# Swaps in an antibody Fv against a putative addiction module antidote protein

The target is a putative addiction module antidote protein from Pseudomonadota: MLIKLSPYDAAQLLDSEEMIEEYLLAVCEDGTSSEIARALGAIARARGITELAHKTGLTRQALYKALSGEGNPELATITKVAEALGLRLTLVRAPKNKQDAA

The starting Fv, numbered sequentially along each chain: VH: QVQLVQSGAEVKKPGSSVKVSCKASGGNVRNFPLSWVRQAPGQGLEWMGWIIPSYGTANYAQKFQGRVIITADESSNTAYMELNSLKSEDTAVYYCAKGRPQFGNGEEILGPGAFDIWGQGTMVTVSS VL: DIVLTQTPLSLPVSLGDQASISCRSSQSLLDEYGRNQLHWYLQKPGQSPKLLIYKASRRYSGVPDRFSGSGSGTDFTLKISRVEAEDLGVYFCSQSLGDSPVTFGAGTKLELK

Backbone model:
């Protein structure tokens, strides 16, 4: 039962901190760097690209490019975007695989 | 944390209808999958259908197509399941459950996902 | 509909034992993005089901690490490394592949010997 989301529908979906956290969890568990960048782009559209440009000191064009999923944005750019969205990039320990220990 | 609270138990006669409500609190569920799942006494779980309240269109398991109506009211953060033409085999506990959206390419929901929050259940007894 | 077959249907244990429950699907549960849409629930007597494991191997928030899920495609396993009294109840596997109705296994009752 597939439900397709347009860019506007994705922004409407991300209307609460709970949904934003669920969306990011889902993408970061399995997602490529492209999918993660695109997810941050959806959140940025939900919050407002113009305000994000102001907070990060980046142009709207730079944000669009960095968050399109089509490029290879620098880690510093992604960090600025995350912080401006109220998020913090972190590293967590990968799960220990007990099956490999057998 | 979101909680789902369902309406109280009901005793119904065959041929009648029942409408069970499921109210969310502690968070807005308008954009999350909400499913209805039933469990006959001593039996397993049977999925009936789902809705994303903001989209308003429900999807039904084929077995229930034509007898079940799933709706949602965004303003009250409440979903509803109505089951018509009740039979004795419809005696069950009816659960609403919130899904974790099964995202595809970040721009689609593929299905209702895993059910991370369940209502307390509503016993519906159909007896003559 | 996708049929999920759980074995065993009843699993008597002593506290502290390791327990293992199998779920076999009538078709692959890999979605088109390579994710296993297979989930595990525990239903204690008189309670609603509670999510334990999602996408075959991921522990839901607050679930103890003695629970682990494994498998892919059609064959899946839930393991409990040291059974505690709070773990007793009925375990269900479920699939949410998305292009078909959600279905559940018949359940495995984990009970004291």
């Amino acid at each position: 039962m597939l439900i397709k989301l347009s860019p506007y529908d994705a922004a409407q979906l991300l209307d609460s901190e709970e949904m934003i956290e669920e969306y990011l969890l889902a993408v970061c568990e399995d997602g490529t760097s492209s999918e993660i960048a695109r997810a941050l782009g959806a959140i940025a559209r939900a919050r407002g690209i113009t305000e994000l440009a102001h907070k990060t000191g980046l142009t709207r064009q730079a944000l669009y490019k960095a968050l399109s999923g089509e490029g290879n944005p620098e880690l510093a750019t992604i960090t600025k975007v995350a912080e401006a969205l109220g998020l913090r990039l972190t590293l967590v320990r990968a799960p220990k695989n007990k099956q490999d220990a057998a | 944390q979101v909680q789902l609270v369902q309406s109280g138990a009901e005793v119904k006669k065959p041929g009648s209808s029942v409408k069970v409500s499921c109210k969310a609190s502690g968070g807005n569920v308008r954009n999350f999958p909400l499913s209805w799942v039933r469990q006959a006494p001593g039996q397993g779980l049977e999925w009936m259908g789902w809705i994303i309240p903001s989209y308003g269109t429900a999807n039904y398991a084929q077995k229930f197509q034509g007898r079940v109506i799933i709706t949602a009211d965004e303003s009250s953060n409440t979903a509803y399941m109505e089951l018509n033409s009740l039979k004795s085999e419809d005696t069950a506990v009816y659960y609403c459950a919130k899904g974790r959206p099964q995202f595809g390419n970040g721009e689609e929901i593929l299905g209702p996902g895993a059910f991370d929050i369940w209502g307390q259940g509503t016993m519906v007894t159909v007896s003559s | 509909d996708i049929v999920l077959t759980q074995t065993p249907l009843s699993l008597p244990v002593s506290l502290g034992d390791q327990a293992s429950i199998s779920c076999r699907s009538s078709q692959s549960l890999l979605d088109e993005y390579g994710r296993n849409q297979l989930h595990w629930y525990l239903q204690k007597p008189g309670q609603s089901p509670k999510l334990l494991i999602y996408k075959a191997s991921r522990r839901y928030s607050g679930v103890p690490d003695r629970f682990s899920g494994s498998g892919s495609g059609t064959d899946f396993t839930l393991k409990i490394s040291r059974v505690e009294a709070e773990d007793l109840g009925v375990y269900f596997c479920s699939q949410s592949l998305g292009d078909s109705p959600v279905t559940f296994g018949a359940g495995t009752k984990l009970e004291l010997k």

All structures and outcomes here are inferred from computed predictions, not measured.

## Heavy-chain Asn105Gly

Heavy-chain Asn105 grazes target Glu35 and Arg38. Would glycine make the complex more or less stable?

Less stable, by prediction, so the start remains the working design. No reliable pose emerges to explain why.

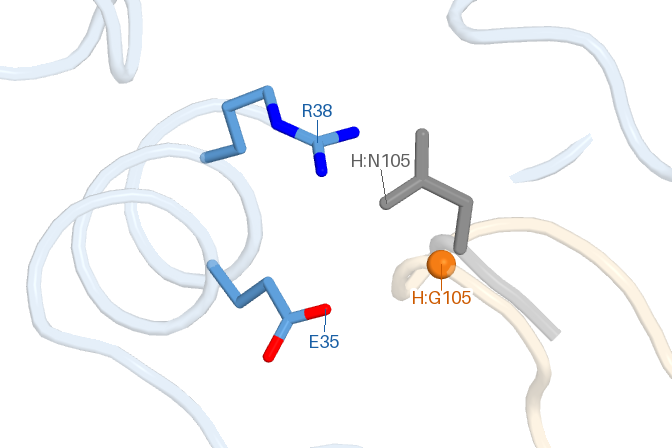
Heavy-chain Asn105Gly near target Glu35 and Arg38, with the old side chain gray, the new orange and target residues blue. Only one of the repeated predictions is pictured each time, with dashes for its possible hydrogen bonds; the text goes by what most predictions agree on, which may be fewer bonds.

## Heavy-chain Asn59Leu/Phe103Leu/Glu107Lys

Heavy-chain Asn59 touches target Met1, Phe103 touches target Met19 and Tyr23, and Glu107 pairs backbones with target Leu5. What do these swaps do?

They greatly loosen the predicted interaction and are dropped. The pose is uncertain, and no single swap can be blamed.

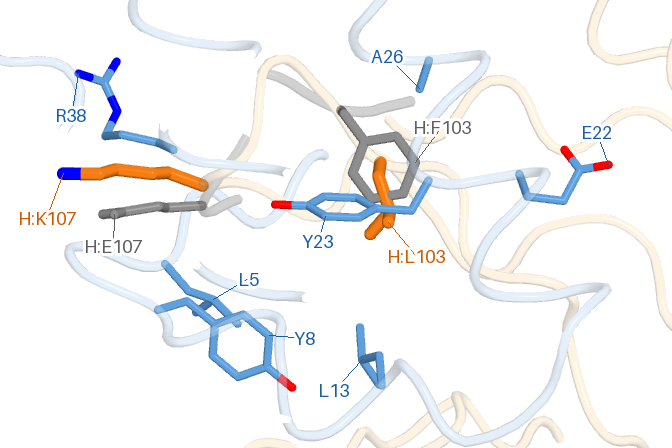
Heavy-chain Phe103Leu/Glu107Lys near target Leu5, Glu22 and Tyr23.

## Heavy-chain Glu108Tyr/Ile109Met

Heavy-chain Glu108 salt-bridges target Lys4, while Ile109 pairs backbones with target Ile3 and touches Leu5. Do these swaps reduce the hold?

No, the predicted hold becomes firmer, making this the working design. In a shifted pose, Tyr108 pairs backbones with target Leu5 and nestles against Leu5, Ala10 and Tyr23. Met109 meets target Leu2 and Lys4, and heavy-chain Lys98 replaces Arg100 in bridging to target Glu22. Burying a ring may drive the gain, though neither swap is isolated.

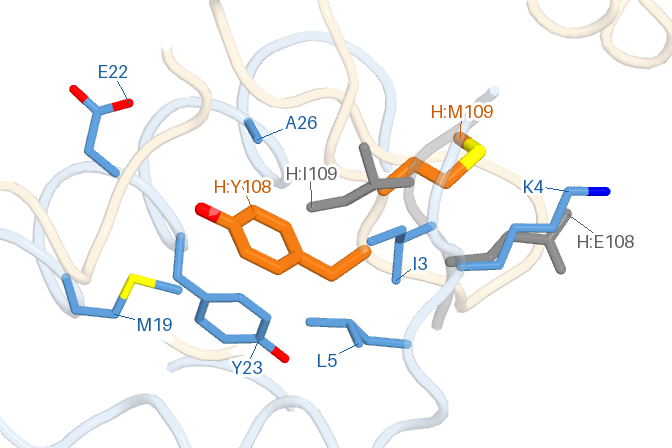
Heavy-chain Glu108Tyr/Ile109Met near target Lys4, Leu5 and Tyr23, with the old binder laid onto the new pose.

## Heavy-chain Phe32Leu/Gln102Glu

Heavy-chain Phe32 now lacks steady contact, and Gln102 brushes target Leu2 and Ala26. Would these swaps raise or lower stability?

Predicted stability rises, and both are kept. Leu32 rests against target Met19 and Glu22, while Glu102 only skims target Ala26. Leucine may fit this helical surface better, but the credit cannot be divided.

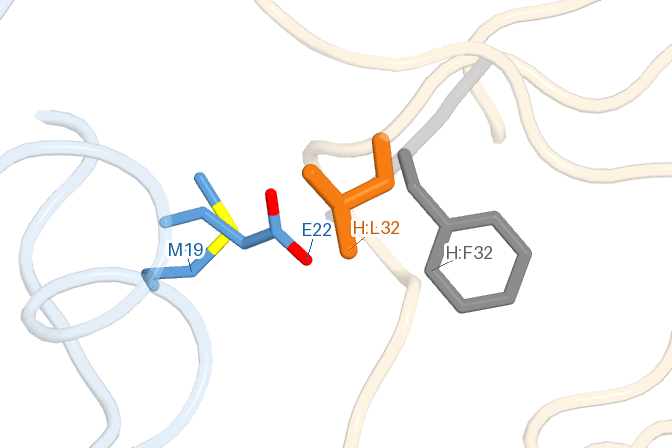
Heavy-chain Phe32Leu near target Met19 and Glu22.

## Heavy-chain Ile52Arg and light-chain Tyr54Trp/Gly98Thr

Heavy-chain Ile52 grazes target Ile3. Light-chain Tyr54 hydrogen-bonds to target Glu29, and Gly98 brushes target Met1 and Leu2. How does the interaction respond to these swaps?

It is predicted to loosen sharply, and the working design stands. All three side chains grow, so crowding is possible, but there is no dependable pose to check.

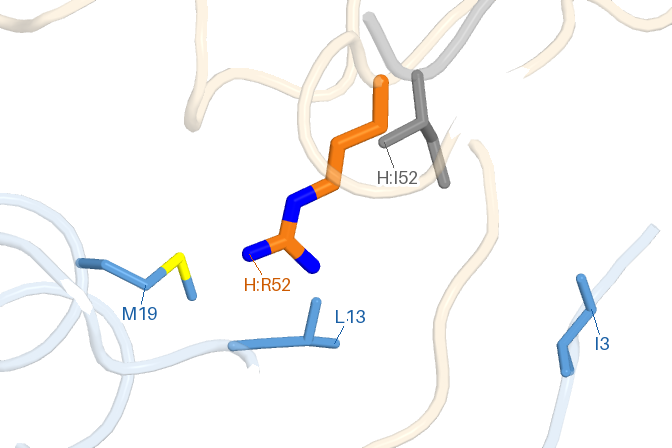
Heavy-chain Ile52Arg near target Ile3, Leu13 and Met19.

## Light-chain Arg58His

Light-chain Arg58 forms salt bridges with target Glu29 and Asp30. Does histidine weaken the hold?

Yes, the modelled hold is reduced, so arginine stays. His58 touches target Glu29 and Pro95 and hydrogen-bonds to Asp30, but the bridges vanish. Shorter and mostly neutral, histidine probably suits this acidic pair less well.

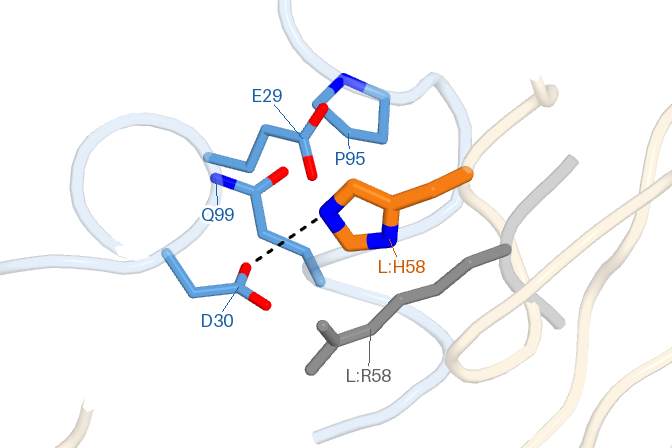
Light-chain Arg58His near target Glu29, Asp30 and Pro95.

## Heavy-chain Tyr108Phe

Heavy-chain Tyr108 lies against target Leu5, Ala10, Tyr23 and Ala26. Would the complex be more or less stable without its hydroxyl?

More stable, as computed, and Phe108 joins the working design. It keeps those contacts and the backbone bond, adding target Met19. This largely nonpolar pocket likely prefers a ring with no polar group to bury.

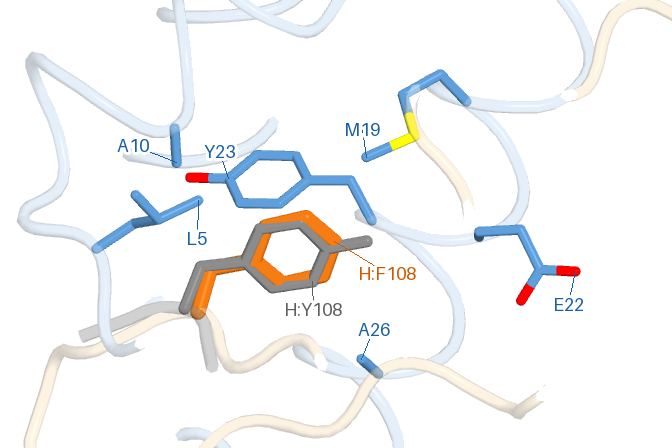
Heavy-chain Tyr108Phe among target Leu5, Ala10, Met19, Tyr23 and Ala26.

## Light-chain Lys55Tyr/Ser100Arg

Light-chain Lys55 salt-bridges target Asp30, while Ser100 has no steady partner. What does swapping both do?

It loosens the predicted interaction greatly, and neither is kept. Losing the positive charge beside target Asp30 is a plausible cause, though the pose is unresolved and Ser100Arg may contribute.

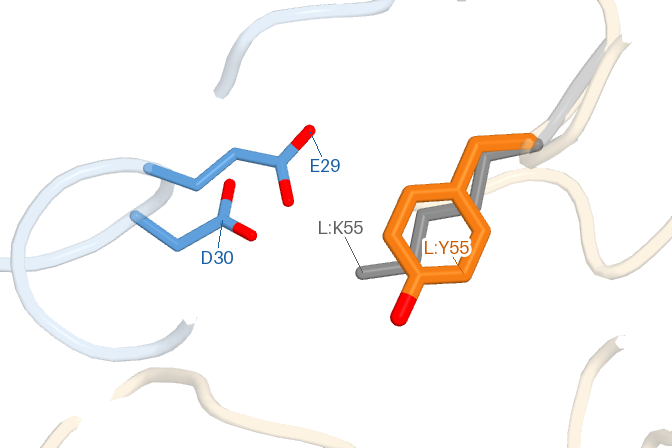
Light-chain Lys55Tyr near target Glu29 and Asp30, with the variant laid onto the earlier design's pose.

## Heavy-chain Asn31Trp and light-chain Gly34Glu/Tyr54Arg

Heavy-chain Asn31 hydrogen-bonds to target Asp15 and the Leu13 backbone. Light-chain Gly34 grazes target Gln99, and Tyr54 bonds to target Glu29. Do these swaps reduce the hold?

Yes, the predicted hold falls steeply, and they are discarded. Trp31 leans on target Gln12 and Leu13 without either hydrogen bond, Glu34 brushes target Ala102, and Arg54 salt-bridges target Glu29, while heavy-chain Arg100 loses its own bridge there. The lost bonds may outweigh the new one.

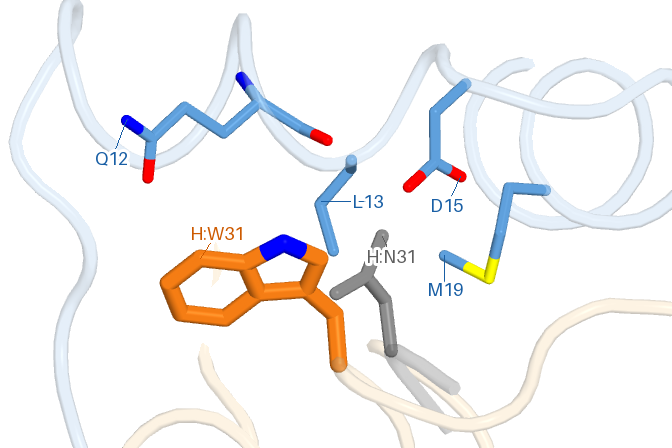
Heavy-chain Asn31Trp near target Gln12, Leu13 and Asp15.

## Heavy-chain Thr57Val

Heavy-chain Thr57 makes no lasting target contact. Would valine leave the complex more or less stable?

About equally stable, by prediction, and threonine stays. Valine finds no partner either, which probably explains the indifference.

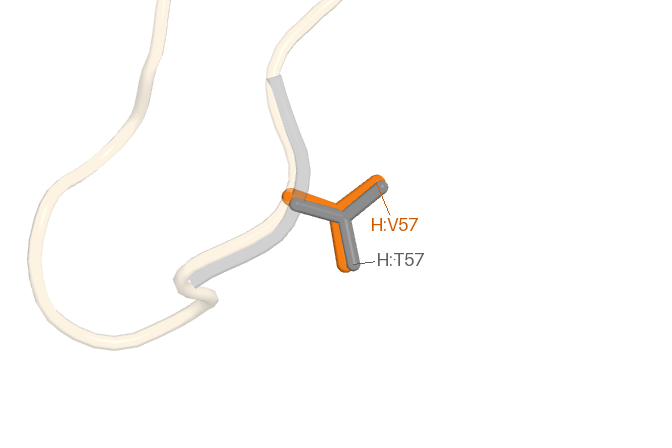
Heavy-chain Thr57Val, with no target residue close enough to draw.

## Heavy-chain Asn31Ser and light-chain Tyr33Pro

Heavy-chain Asn31 bonds to target Leu13 and Asp15, and light-chain Tyr33 skims target Lys4. What do these swaps do to the interaction?

They loosen it greatly in the prediction and are dropped. The pose shifts: Ser31 keeps the bond to target Leu13 but misses Asp15, and Pro33 has no steady contact. Either the missing bond or proline's constraint on its loop could be responsible.

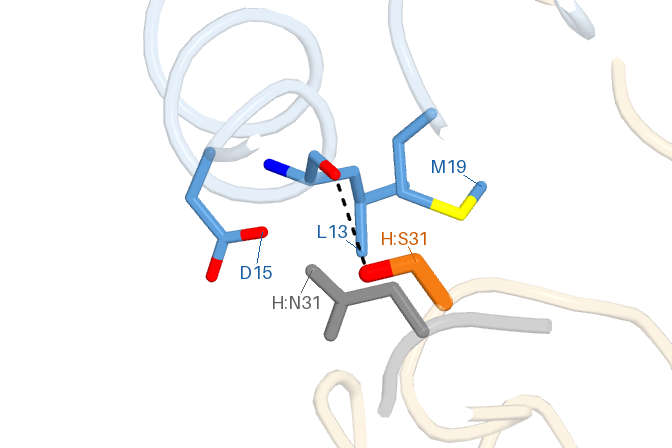
Heavy-chain Asn31Ser near target Leu13, Asp15 and Met19.

## Heavy-chain Tyr55Val/Met109Ile

Heavy-chain Tyr55 rests on target Ile3, and Met109 on target Leu2 and Lys4. Do these swaps weaken the hold?

No, the expected hold is about the same, and the working design is unchanged. Val55 scarcely reaches target Ile3, and Ile109 retains only target Leu2. The lost packing may be minor, or offset by heavy-chain Glu107 settling against target Leu5.

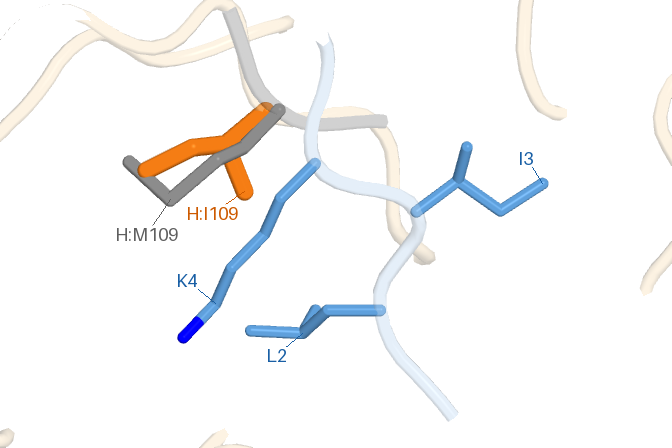
Heavy-chain Met109Ile near target Leu2, Ile3 and Lys4.

## Heavy-chain Phe103Gly and light-chain Arg35Lys

Heavy-chain Phe103 covers target Ala26, Val27, Gly31 and Glu35, and light-chain Arg35 salt-bridges target Asp30. Would this variant's complex be more or less stable?

Less stable, as modelled, so it is set aside. Lys35 preserves the bridge, whereas Gly103 offers only a backbone bond to target Ala26. Losing the ring's packing seems the likelier cause.

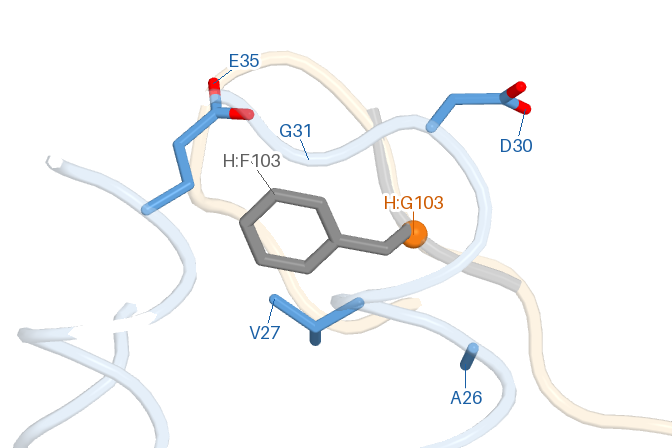
Heavy-chain Phe103Gly near target Ala26, Val27, Gly31 and Glu35.

## Heavy-chain Asn105Gly/Met109Leu and light-chain Ser57Ile

Heavy-chain Asn105 grazes target Glu35, Met109 touches target Leu2 and Lys4, and light-chain Ser57 has no steady partner. What do these swaps do?

They tighten the predicted interaction and are all kept. Gly105 has no lasting contact, Leu109 keeps methionine's partners, and Ile57 reaches target Pro95 and Asn97. That added packing may explain the gain. Asn105Gly alone hurt the starting design, so it may simply be carried along here.

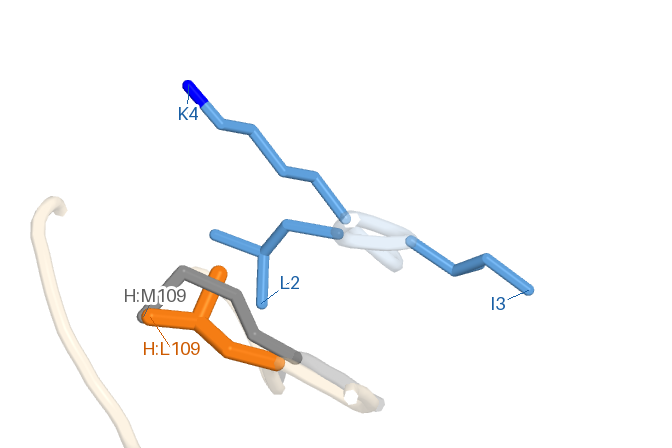
Heavy-chain Met109Leu near target Leu2, Ile3 and Lys4.

## Heavy-chain Phe108Pro and light-chain Gly98Lys

Heavy-chain Phe108 fills its pocket and pairs backbones with target Leu5, as light-chain Gly98 now does with target Met1. Do these swaps reduce the hold?

Yes, the predicted hold is far weaker, and both are rejected. No trustworthy pose remains. Proline lacks both the aromatic ring and a backbone NH, a likely cost, though lysine could also crowd the target's N-terminus.

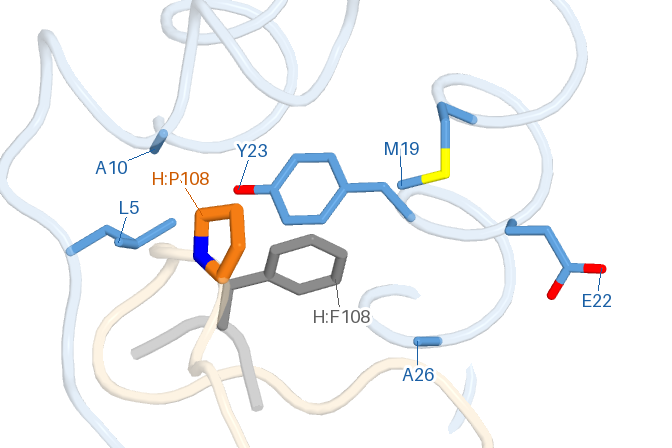
Heavy-chain Phe108Pro among target Leu5, Ala10, Met19 and Tyr23.

## What the predictions favor

The best design, predicted to be far better than the start, carries heavy-chain Phe32Leu/Gln102Glu/Asn105Gly/Glu108Phe/Ile109Leu and light-chain Ser57Ile: VH: QVQLVQSGAEVKKPGSSVKVSCKASGGNVRNLPLSWVRQAPGQGLEWMGWIIPSYGTANYAQKFQGRVIITADESSNTAYMELNSLKSEDTAVYYCAKGRPEFGGGEFLLGPGAFDIWGQGTMVTVSS VL: DIVLTQTPLSLPVSLGDQASISCRSSQSLLDEYGRNQLHWYLQKPGQSPKLLIYKAIRRYSGVPDRFSGSGSGTDFTLKISRVEAEDLGVYFCSQSLGDSPVTFGAGTKLELK

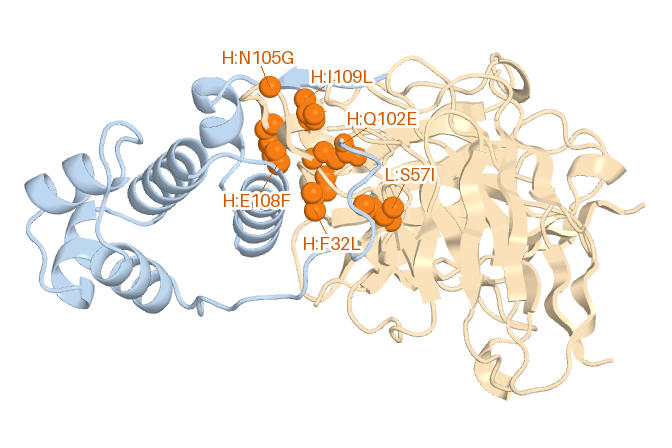
The final complex, with the target pale blue, the binder pale orange and side chains that differ from the start as orange spheres.

What does this target want from a binder?

The predictions favor a nonpolar core on the heavy chain: phenylalanine over tyrosine at 108, between target Leu5 and the neighboring helices, and a ring at 103 over target Ala26 and Val27. The backbones of heavy-chain 108 and 110 pair with the target's Ile3–Leu5 strand. Leucines at heavy-chain 32 and 109 and isoleucine at light-chain 57 supply further packing, though none is tested alone.

Around that core, the predictions favor positive side chains at light-chain 35, 55 and 58, facing the target's Glu29–Asp30 pair. They also favor keeping the hydrogen bonds of heavy-chain Asn31 and light-chain Tyr54.

The clearest thing to avoid is losing the charge at light-chain 58. Combined swaps also argue against removing the rings at heavy-chain 103 or 108, replacing heavy-chain Asn31 or light-chain Lys55, and enlarging light-chain Gly98.